# Reading a helical minibinder on arabinose-5-phosphate isomerase

The surface covered here is mostly greasy: a patch of small and aromatic side chains on the target's helices, bordered by strands and loops and edged with a few charged and polar groups. It belongs to bacterial arabinose-5-phosphate isomerase, an enzyme that supplies a precursor for the lipopolysaccharide of the outer membrane. The binder is a 75-residue minibinder built from three helices.

Target, arabinose-5-phosphate isomerase: MSHVELQPGFDFQQAGKEVLAIERECLAELDQYINQNFTLACEKMFWCKGKVVVMGMGKSGHIGRKMAATFASTGTPSFFVHPGEAAHGDLGMVTPQDVVIAISNSGESSEITALIPVLKRLHVPLICITGRPESSMARAADVHLCVKVAKEACPLGLAPTSSTTATLVMGDALAVALLKARGFTAEDLRSHTQAAHWVVNFCCA

Starting binder: SPLIDFFIGMYKIAIQKLPRHPLVKSPELKEKVKKLFLQMINILKTEPSKEIAMEKVEAKQEEIMRLIREDQRKQ

Co-folded model of the target and the binder:
């Protein structure tokens, strides 16, 4: 029978700090991708007459759900749609007044790529967040936001780490940039925080 | 007004979420709640005072919460 024992003196703090160091460096590199494409994405979202629809599969789906909730909490009407559910009728929730943000680190999600022709026929602006500027999704997008990372912090490559962190930060950057650009007053935010929280929670349930 | 536009957008999303909403299960409740959200959107589009518009839609948000609680008690 095999069993696993903790090595005496294993340095958990050092192991954790190594992950932090890798992800910190990846985020520093993200600065170069907050560029003119970022401005174009913000402008599409700012002039959006409808809502920002966020899509992603798997781990990118988890990131997309957080991103949509953050947009809504910061004044950009938004919700997440699973690409599989979109294919089975939820794409009817998308209108020409909306903007779609599609998230895939590889930029080759077949579930999202299959939806692109429909989004193009609807004339819905498509923003793609990928780590690969030459990918199918990046080439098809009206705006591509790059979140390429040099290195994942998982040495076995079993889970995305740096790439999902970079994607979260890009989402936060979009949300806060739009918050600032819309010019919400401090009074508007304080006076109506409860009402805003309620409707955001209702939509996210 | 960016505040008004935000609420209009969110209420439209709420209406689109109603068919599968976990707290709004009965068809009768879905219809009542949908009508309230449509009224709230109309208030935001037509009421010239931002403060009065927000007061009215917040009262309707409370009405929706009450209807959901009442429906839960009947289960």

The structures are models, and each verdict on binding is a prediction computed from those modelled interfaces, not a laboratory measurement.

In the starting model, the binder's first helix does most of the covering. Its Phe6, Phe7, Met10 and Ile13 lie over a target surface that includes Ala72, Pro77, Phe79, Ala196, Val199 and Cys203. The third helix runs beside target residues His192, Ala195 and Trp198, and binder Lys50 forms a salt bridge with target Asp188. Each variant below is compared with the template, meaning the best design up to that point.

## 1. Glutamine 16 to methionine

This swap on the binder's first helix is predicted to be helpful, by a plain margin, and it was carried forward. Gln16 had hydrogen-bonded to target Lys51 and to the backbone of target Met93, while also touching the Met93 side chain. Met16 gave up both hydrogen bonds but packed against Lys51, Phe79 and Met93. A likely reason is that an unbranched, apolar side chain suits the hydrophobic Phe79 and Met93 better than an amide does.

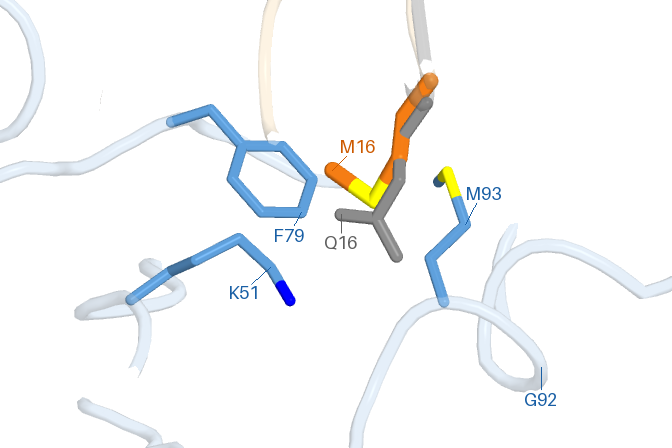
Glutamine 16 to methionine, with the old side chain in gray, the new one in orange and target residues Lys51, Phe79, Gly92 and Met93 in blue. Dashes in these pictures mark polar contacts in a single prediction; some don't hold up in repeat predictions, and the text doesn't count them.

## 2. Phenylalanine 7 to valine

With Met16 now in the template, the next variant shortened a first-helix aromatic. The calculation disfavored it heavily, and the template stood. Phe7 had rested on target Ala195, Ala196 and Val199; Val7 lost all three and touched His192 instead. Nearby, binder Met10 lost Val200 and Cys203, and binder Ile13 also lost Cys203. Valine is apolar too, so the shortfall probably lies in size: it is too small to cover the surface that the phenyl ring had covered.

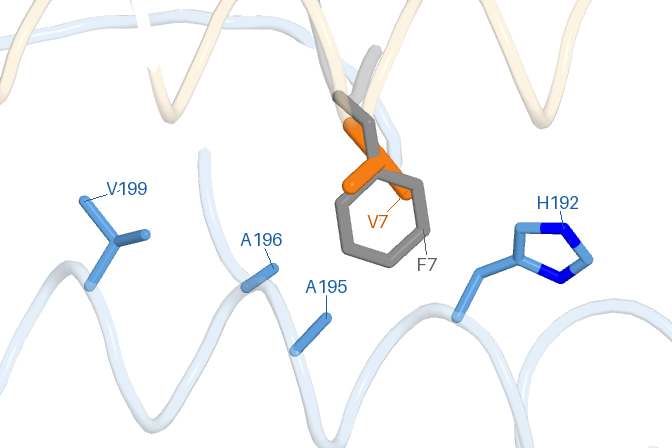
Phenylalanine 7 to valine, shown with target residues His192, Ala195, Ala196 and Val199.

## 3. Leucine 3 to alanine, with alanine 14 to leucine

This variant moved bulk in both directions along the first helix, trimming one position and enlarging another. Together the swaps are predicted to destabilize the complex severely, so neither was kept. Leu3 had packed against target Phe184, Asp188 and His192, whereas Ala3 kept only a faint contact with Phe184. At the other site, Leu14 held the original contact with target Phe202 and added Cys203. The loss of apolar bulk at position 3 may have contributed, but the pair was never separated, so the blame cannot be assigned.

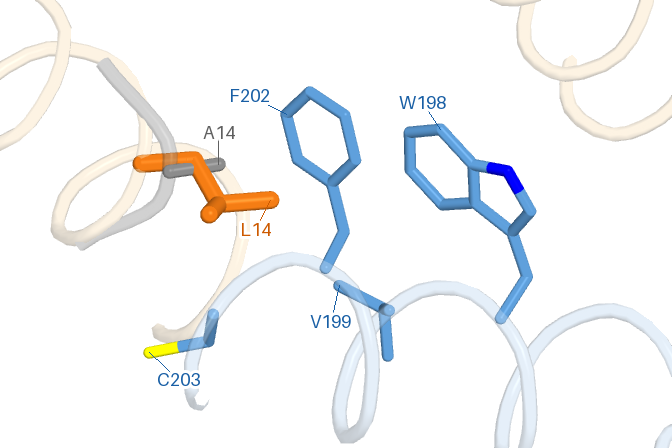
Alanine 14 to leucine, shown with target residues Trp198, Val199, Phe202 and Cys203.

## 4. Methionine 10 to phenylalanine

Here a flexible side chain in the middle of the first helix gave way to an aromatic ring. The change is predicted to be strongly harmful, and the template was retained. The direct contacts do not show why: Phe10 kept Met10's target neighbors, Ala72, Pro77, Val199, Val200 and Cys203, and added Thr76. The losses were elsewhere, where binder Leu3 came away from Phe184 and binder Phe6 from Pro77. One possibility is that the stiffer ring fits this crowded site less well than methionine.

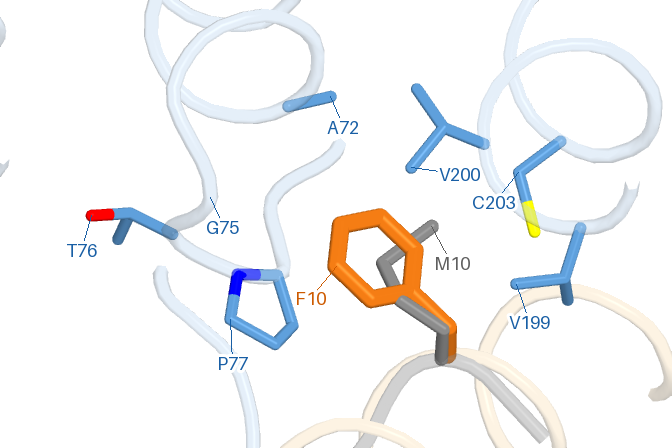
Methionine 10 to phenylalanine, shown with target residues Ala72, Gly75, Thr76, Pro77, Val199, Val200 and Cys203.

## 5. Phenylalanine 7 to histidine, with glutamate 58 to aspartate

This variant revisited position 7 and also shortened an acid on the third helix. The combination is predicted to be harmful, plainly though not drastically, and was set aside. His7 kept Ala196 but lost the template's contacts with target Ala195 and Val199. Glu58 had hydrogen-bonded to target His192 and packed on Ala195; Asp58 lost that hydrogen bond and made only marginal contact with Ser191 and Ala195. Binder Gln61 also lost its hydrogen bond to the backbone of Ala195. A more polar ring at 7 and a shorter acid at 58 could each have cost something, but the result does not divide the penalty between them.

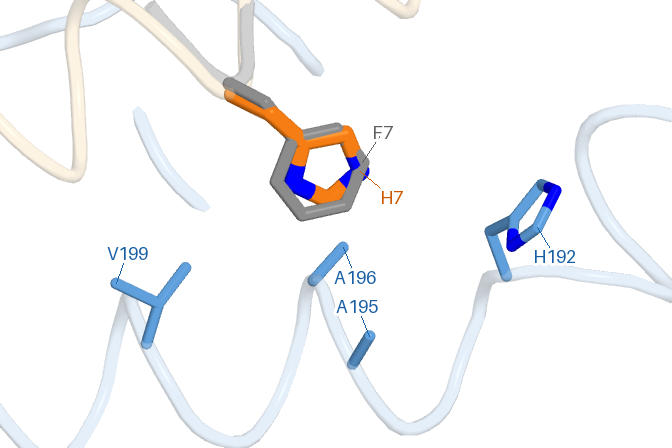
Phenylalanine 7 to histidine, shown with target residues His192, Ala195, Ala196 and Val199.

## 6. Proline 2 to isoleucine

At the start of the first helix, this swap is predicted to be essentially neutral, and the template did not change. Pro2 had touched target Arg182 and Phe184; Ile2 stayed on Arg182 but exchanged Phe184 for Thr185. Binder Leu3 lost its own contact with Phe184 as well. Exchanging one apolar side chain for another probably altered little of consequence at this edge of the interface.

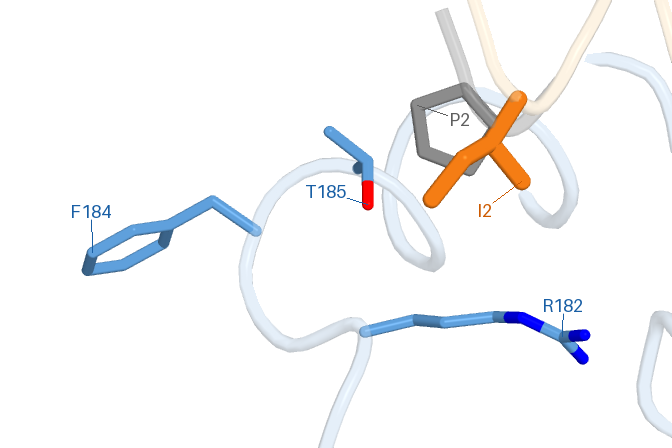
Proline 2 to isoleucine, shown with target residues Arg182, Phe184 and Thr185.

## 7. Phenylalanine 37 to tryptophan

This larger aromatic on the second helix made no appreciable difference in the calculation, and Phe37 stayed. Both side chains packed on target Trp198 and Phe202. Around them, binder Ile68 gained Trp198, while binder Phe7 lost Val199 and binder Leu18 lost Phe202. Either aromatic seems able to serve against these two target rings, so the extra size bought nothing clear.

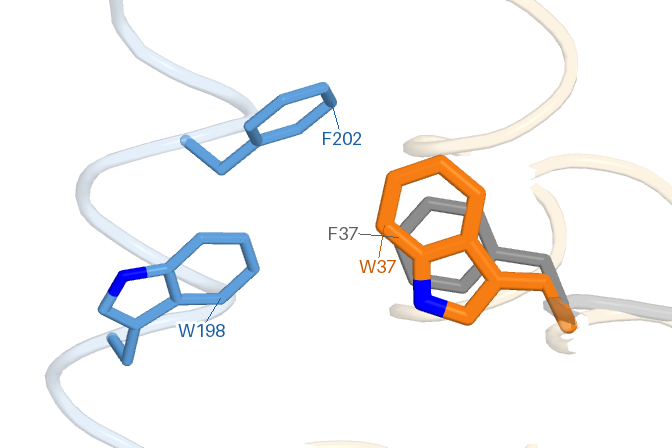
Phenylalanine 37 to tryptophan, shown with target residues Trp198 and Phe202.

## 8. Methionine 10 to tyrosine, with glutamate 51 to arginine

Position 10 received another aromatic, this time alongside a charge reversal on the third helix. The pair is predicted to be very damaging, and the template was kept. Tyr10 touched the same five target residues as Met10, while residue 51 had no steady target contact before or after. As with Phe10, binder Leu3 lost Phe184 and binder Phe6 lost Pro77. The resemblance to the phenylalanine variant suggests that an aromatic ring is poorly accommodated at 10, although the swap at 51 prevents a clean attribution.

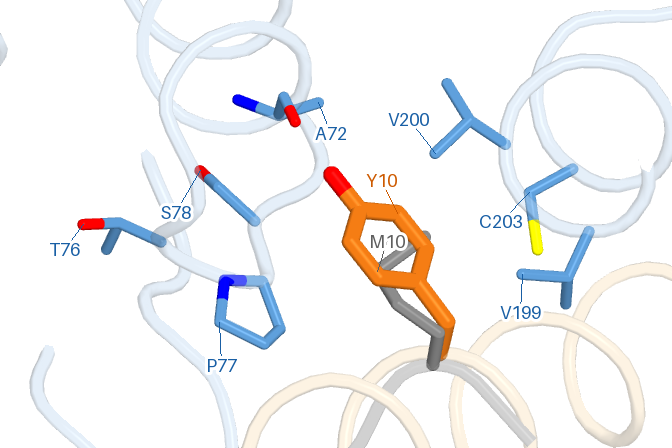
Methionine 10 to tyrosine, shown with target residues Ala72, Thr76, Pro77, Ser78, Val199, Val200 and Cys203.

## 9. Glutamate 31 to alanine

Removing this acid from the second helix is predicted to be harmless, with no meaningful gain, so the template kept Glu31. Neither side chain made a steady contact with the target. That absence offers a simple explanation for the flat response.

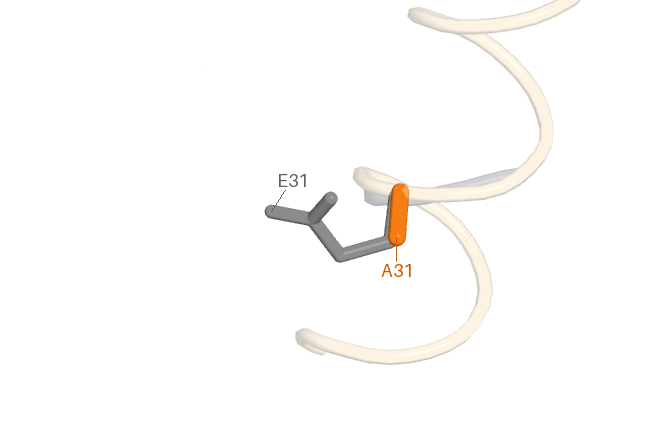
Glutamate 31 to alanine, at a site with no target residue close enough to be drawn.

## 10. Methionine 65 to lysine

On the third helix, this exchange of an apolar side chain for a charged one is predicted to stabilize the complex, by a plain margin. Lys65 joined Met16 in the template. Both Met65 and Lys65 packed on target Trp198, so the contact list alone does not account for the gain. Lysine's positive charge may interact favorably with the electron-rich tryptophan ring while its carbon chain preserves the packing.

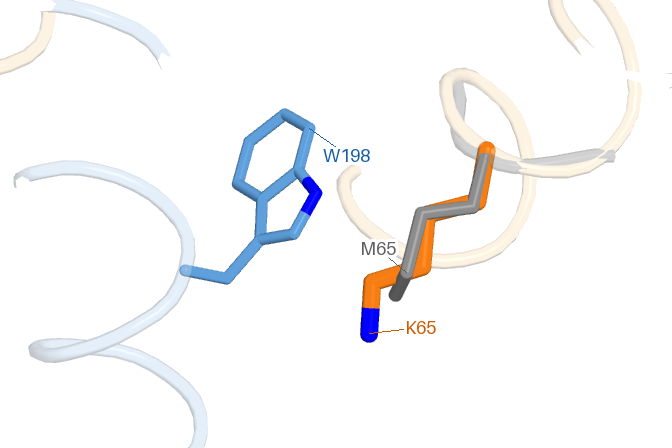
Methionine 65 to lysine, shown with target residue Trp198.

## 11. Lysine 50 to glutamine

This swap removed a positive charge from the third helix. It is disfavored by the calculation, by a plain margin, and Lys50 remained. Lys50 had formed a salt bridge with target Asp188; Gln50 still reached that residue, but through a hydrogen bond. The likely cost is the lost attraction between opposite charges, which a neutral amide cannot replace.

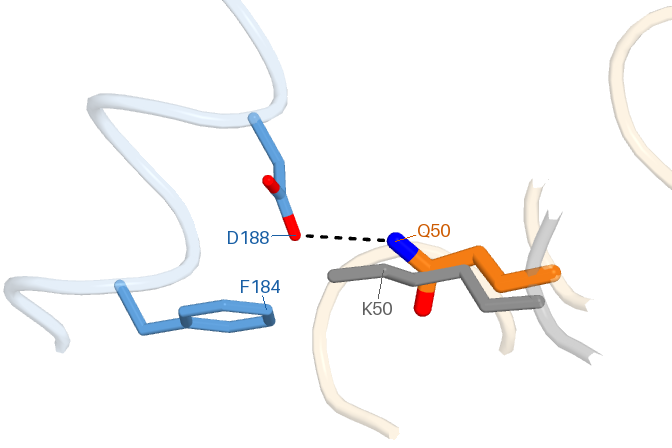
Lysine 50 to glutamine, shown with target residues Phe184 and Asp188.

## 12. Tyrosine 11 to aspartate

An aromatic on the first helix became a short acid, and the predicted result was a severe loss. The template was unchanged. Tyr11 had packed on target Val199, but the model could not place Asp11 reliably, so its new contacts cannot be described. A small, negatively charged side chain would be expected to make a poor substitute for an aromatic beside valine.

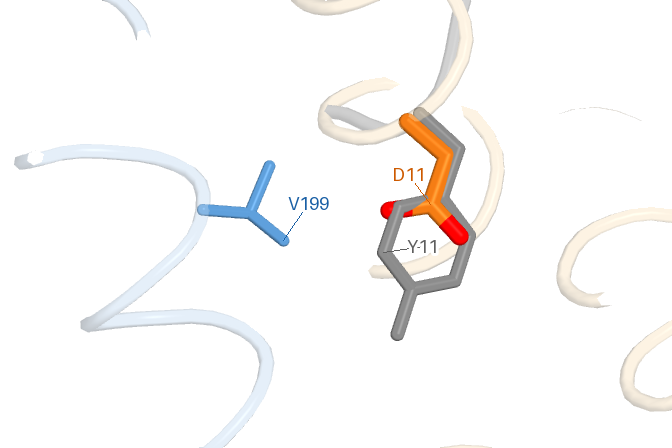
Tyrosine 11 to aspartate, shown with target residue Val199.

## 13. Isoleucine 13 to tryptophan

This variant put a much larger side chain on the first helix. It is predicted to be strongly destabilizing, and Ile13 was retained. Trp13 kept target Lys51, Ser78, Phe79 and Cys203 but lost Pro77. Binder Met16 and Lys17 both lost contact with Phe79. The bulk of tryptophan may have disturbed the packing around it, costing more than its larger surface could return.

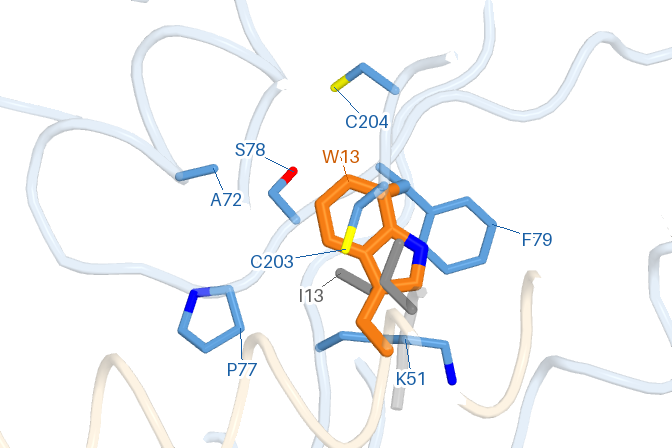
Isoleucine 13 to tryptophan, shown with target residues Lys51, Ala72, Pro77, Ser78, Phe79, Cys203 and Cys204.

## 14. Phenylalanine 6 to tryptophan, with glycine 9 to glutamine

Two first-helix positions grew together here. The pair is favored by the calculation, by a plain margin, and both swaps entered the template. Phe6 had packed on target Ala72, Gly75, Pro77 and Ala196; Trp6 kept all four, added Val199 and Val200, and hydrogen-bonded to the backbone of Ala72. Gly9 had only grazed Pro77, whereas Gln9 packed on Gly50 and Pro77 and hydrogen-bonded to the backbone of Lys49. Added apolar surface and new polar contacts could both have helped, but their separate contributions are unknown.

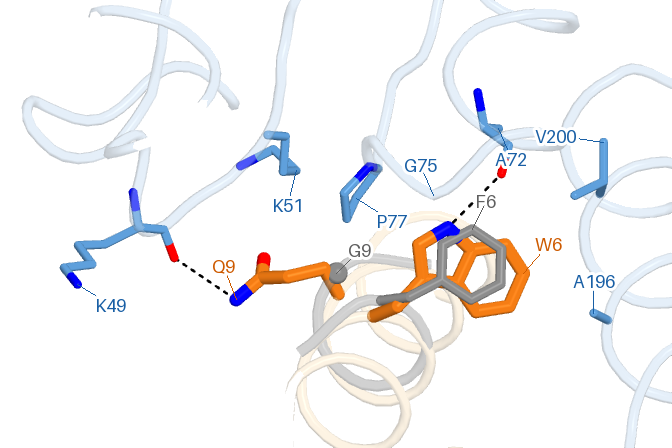
Phenylalanine 6 to tryptophan and glycine 9 to glutamine, shown with target residues Lys49, Lys51, Ala72, Gly75, Pro77, Ala196 and Val200.

## 15. Lysine 65 to arginine

With Lys65, Trp6 and Gln9 all in the template, this variant exchanged one positive side chain for another. The predicted effect was negligible, and Lys65 stayed. Arg65 packed on target Trp198 just as Lys65 had. Their shared charge and length probably make them interchangeable here.

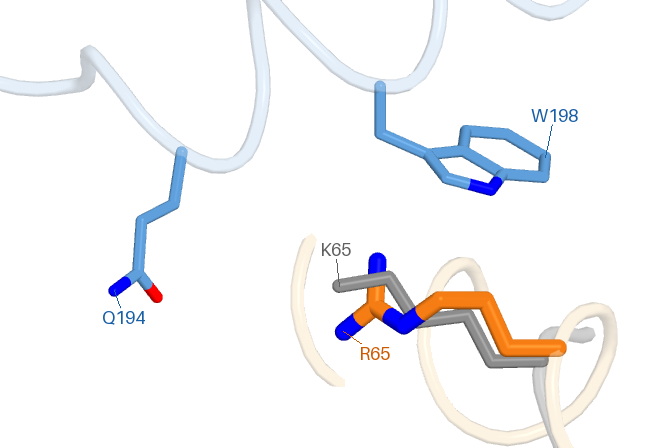
Lysine 65 to arginine, shown with target residues Gln194 and Trp198.

## 16. Phenylalanine 7 to threonine

The last variant placed a small, polar side chain at position 7. It is predicted to be profoundly harmful, and Phe7 was kept. In the updated template, Phe7 packed on target His192, Ala195 and Ala196. Thr7 packed on and hydrogen-bonded to His192 but lost both alanines, while binder Glu58 lost its own hydrogen bond to His192. The new polar contact evidently did not make up for the missing aromatic bulk in the prediction.

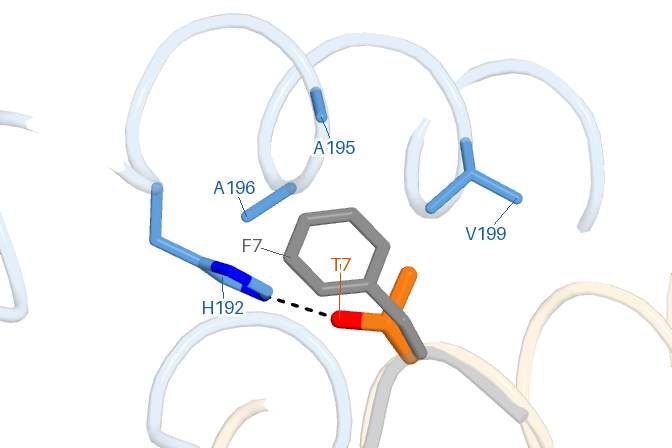
Phenylalanine 7 to threonine, shown with target residues His192, Ala195, Ala196 and Val199.

## The final design and what this target wants

The best design overall carries Met16, Lys65, Trp6 and Gln9, and its predicted improvement over the starting binder is large.

Final binder: SPLIDWFIQMYKIAIMKLPRHPLVKSPELKEKVKKLFLQMINILKTEPSKEIAMEKVEAKQEEIKRLIREDQRKQ

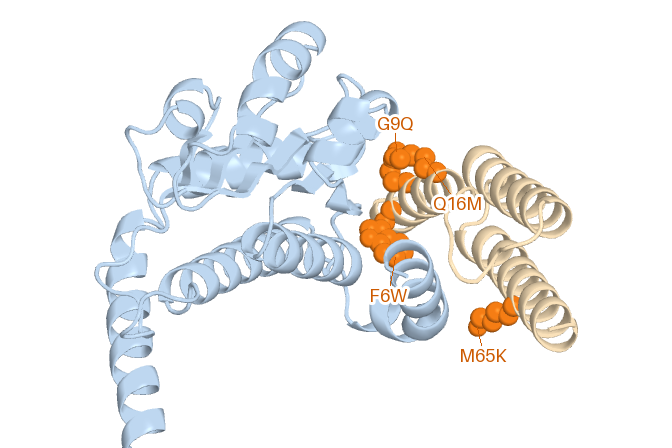
The whole final complex, with the target in pale blue, the binder in pale orange and the side chains that differ from the start as orange spheres.

The predictions favor a first helix that is apolar and closely fitted to the target. Position 7 wants phenylalanine over target Ala195 and Ala196: valine and threonine were both heavily penalized, and histidine also fared worse, though alongside a second swap. Position 10 favors methionine over the aromatics tried, with the tyrosine result less certain because it too was paired. Isoleucine suits position 13 better than tryptophan, and methionine suits position 16 better than glutamine, near Phe79 and Met93. Tyrosine at 11 is much preferred to aspartate beside Val199.

Tryptophan at 6 and glutamine at 9 are favored as a pair, so neither should be credited alone. Leucine at 3 may matter for the surface around Asp188 and His192, but its only test was also a paired one.

On the third helix, the predictions favor a positive charge at 50 to meet Asp188, and lysine or arginine at 65 against Trp198. Position 37 accepts either phenylalanine or tryptophan, position 2 tolerates isoleucine in place of proline, and position 31 appears free to change to alanine. The main things to avoid are small or polar replacements for Phe7, an acid at 11, and the assumption that a larger side chain always helps: bulk has to fit the site that receives it.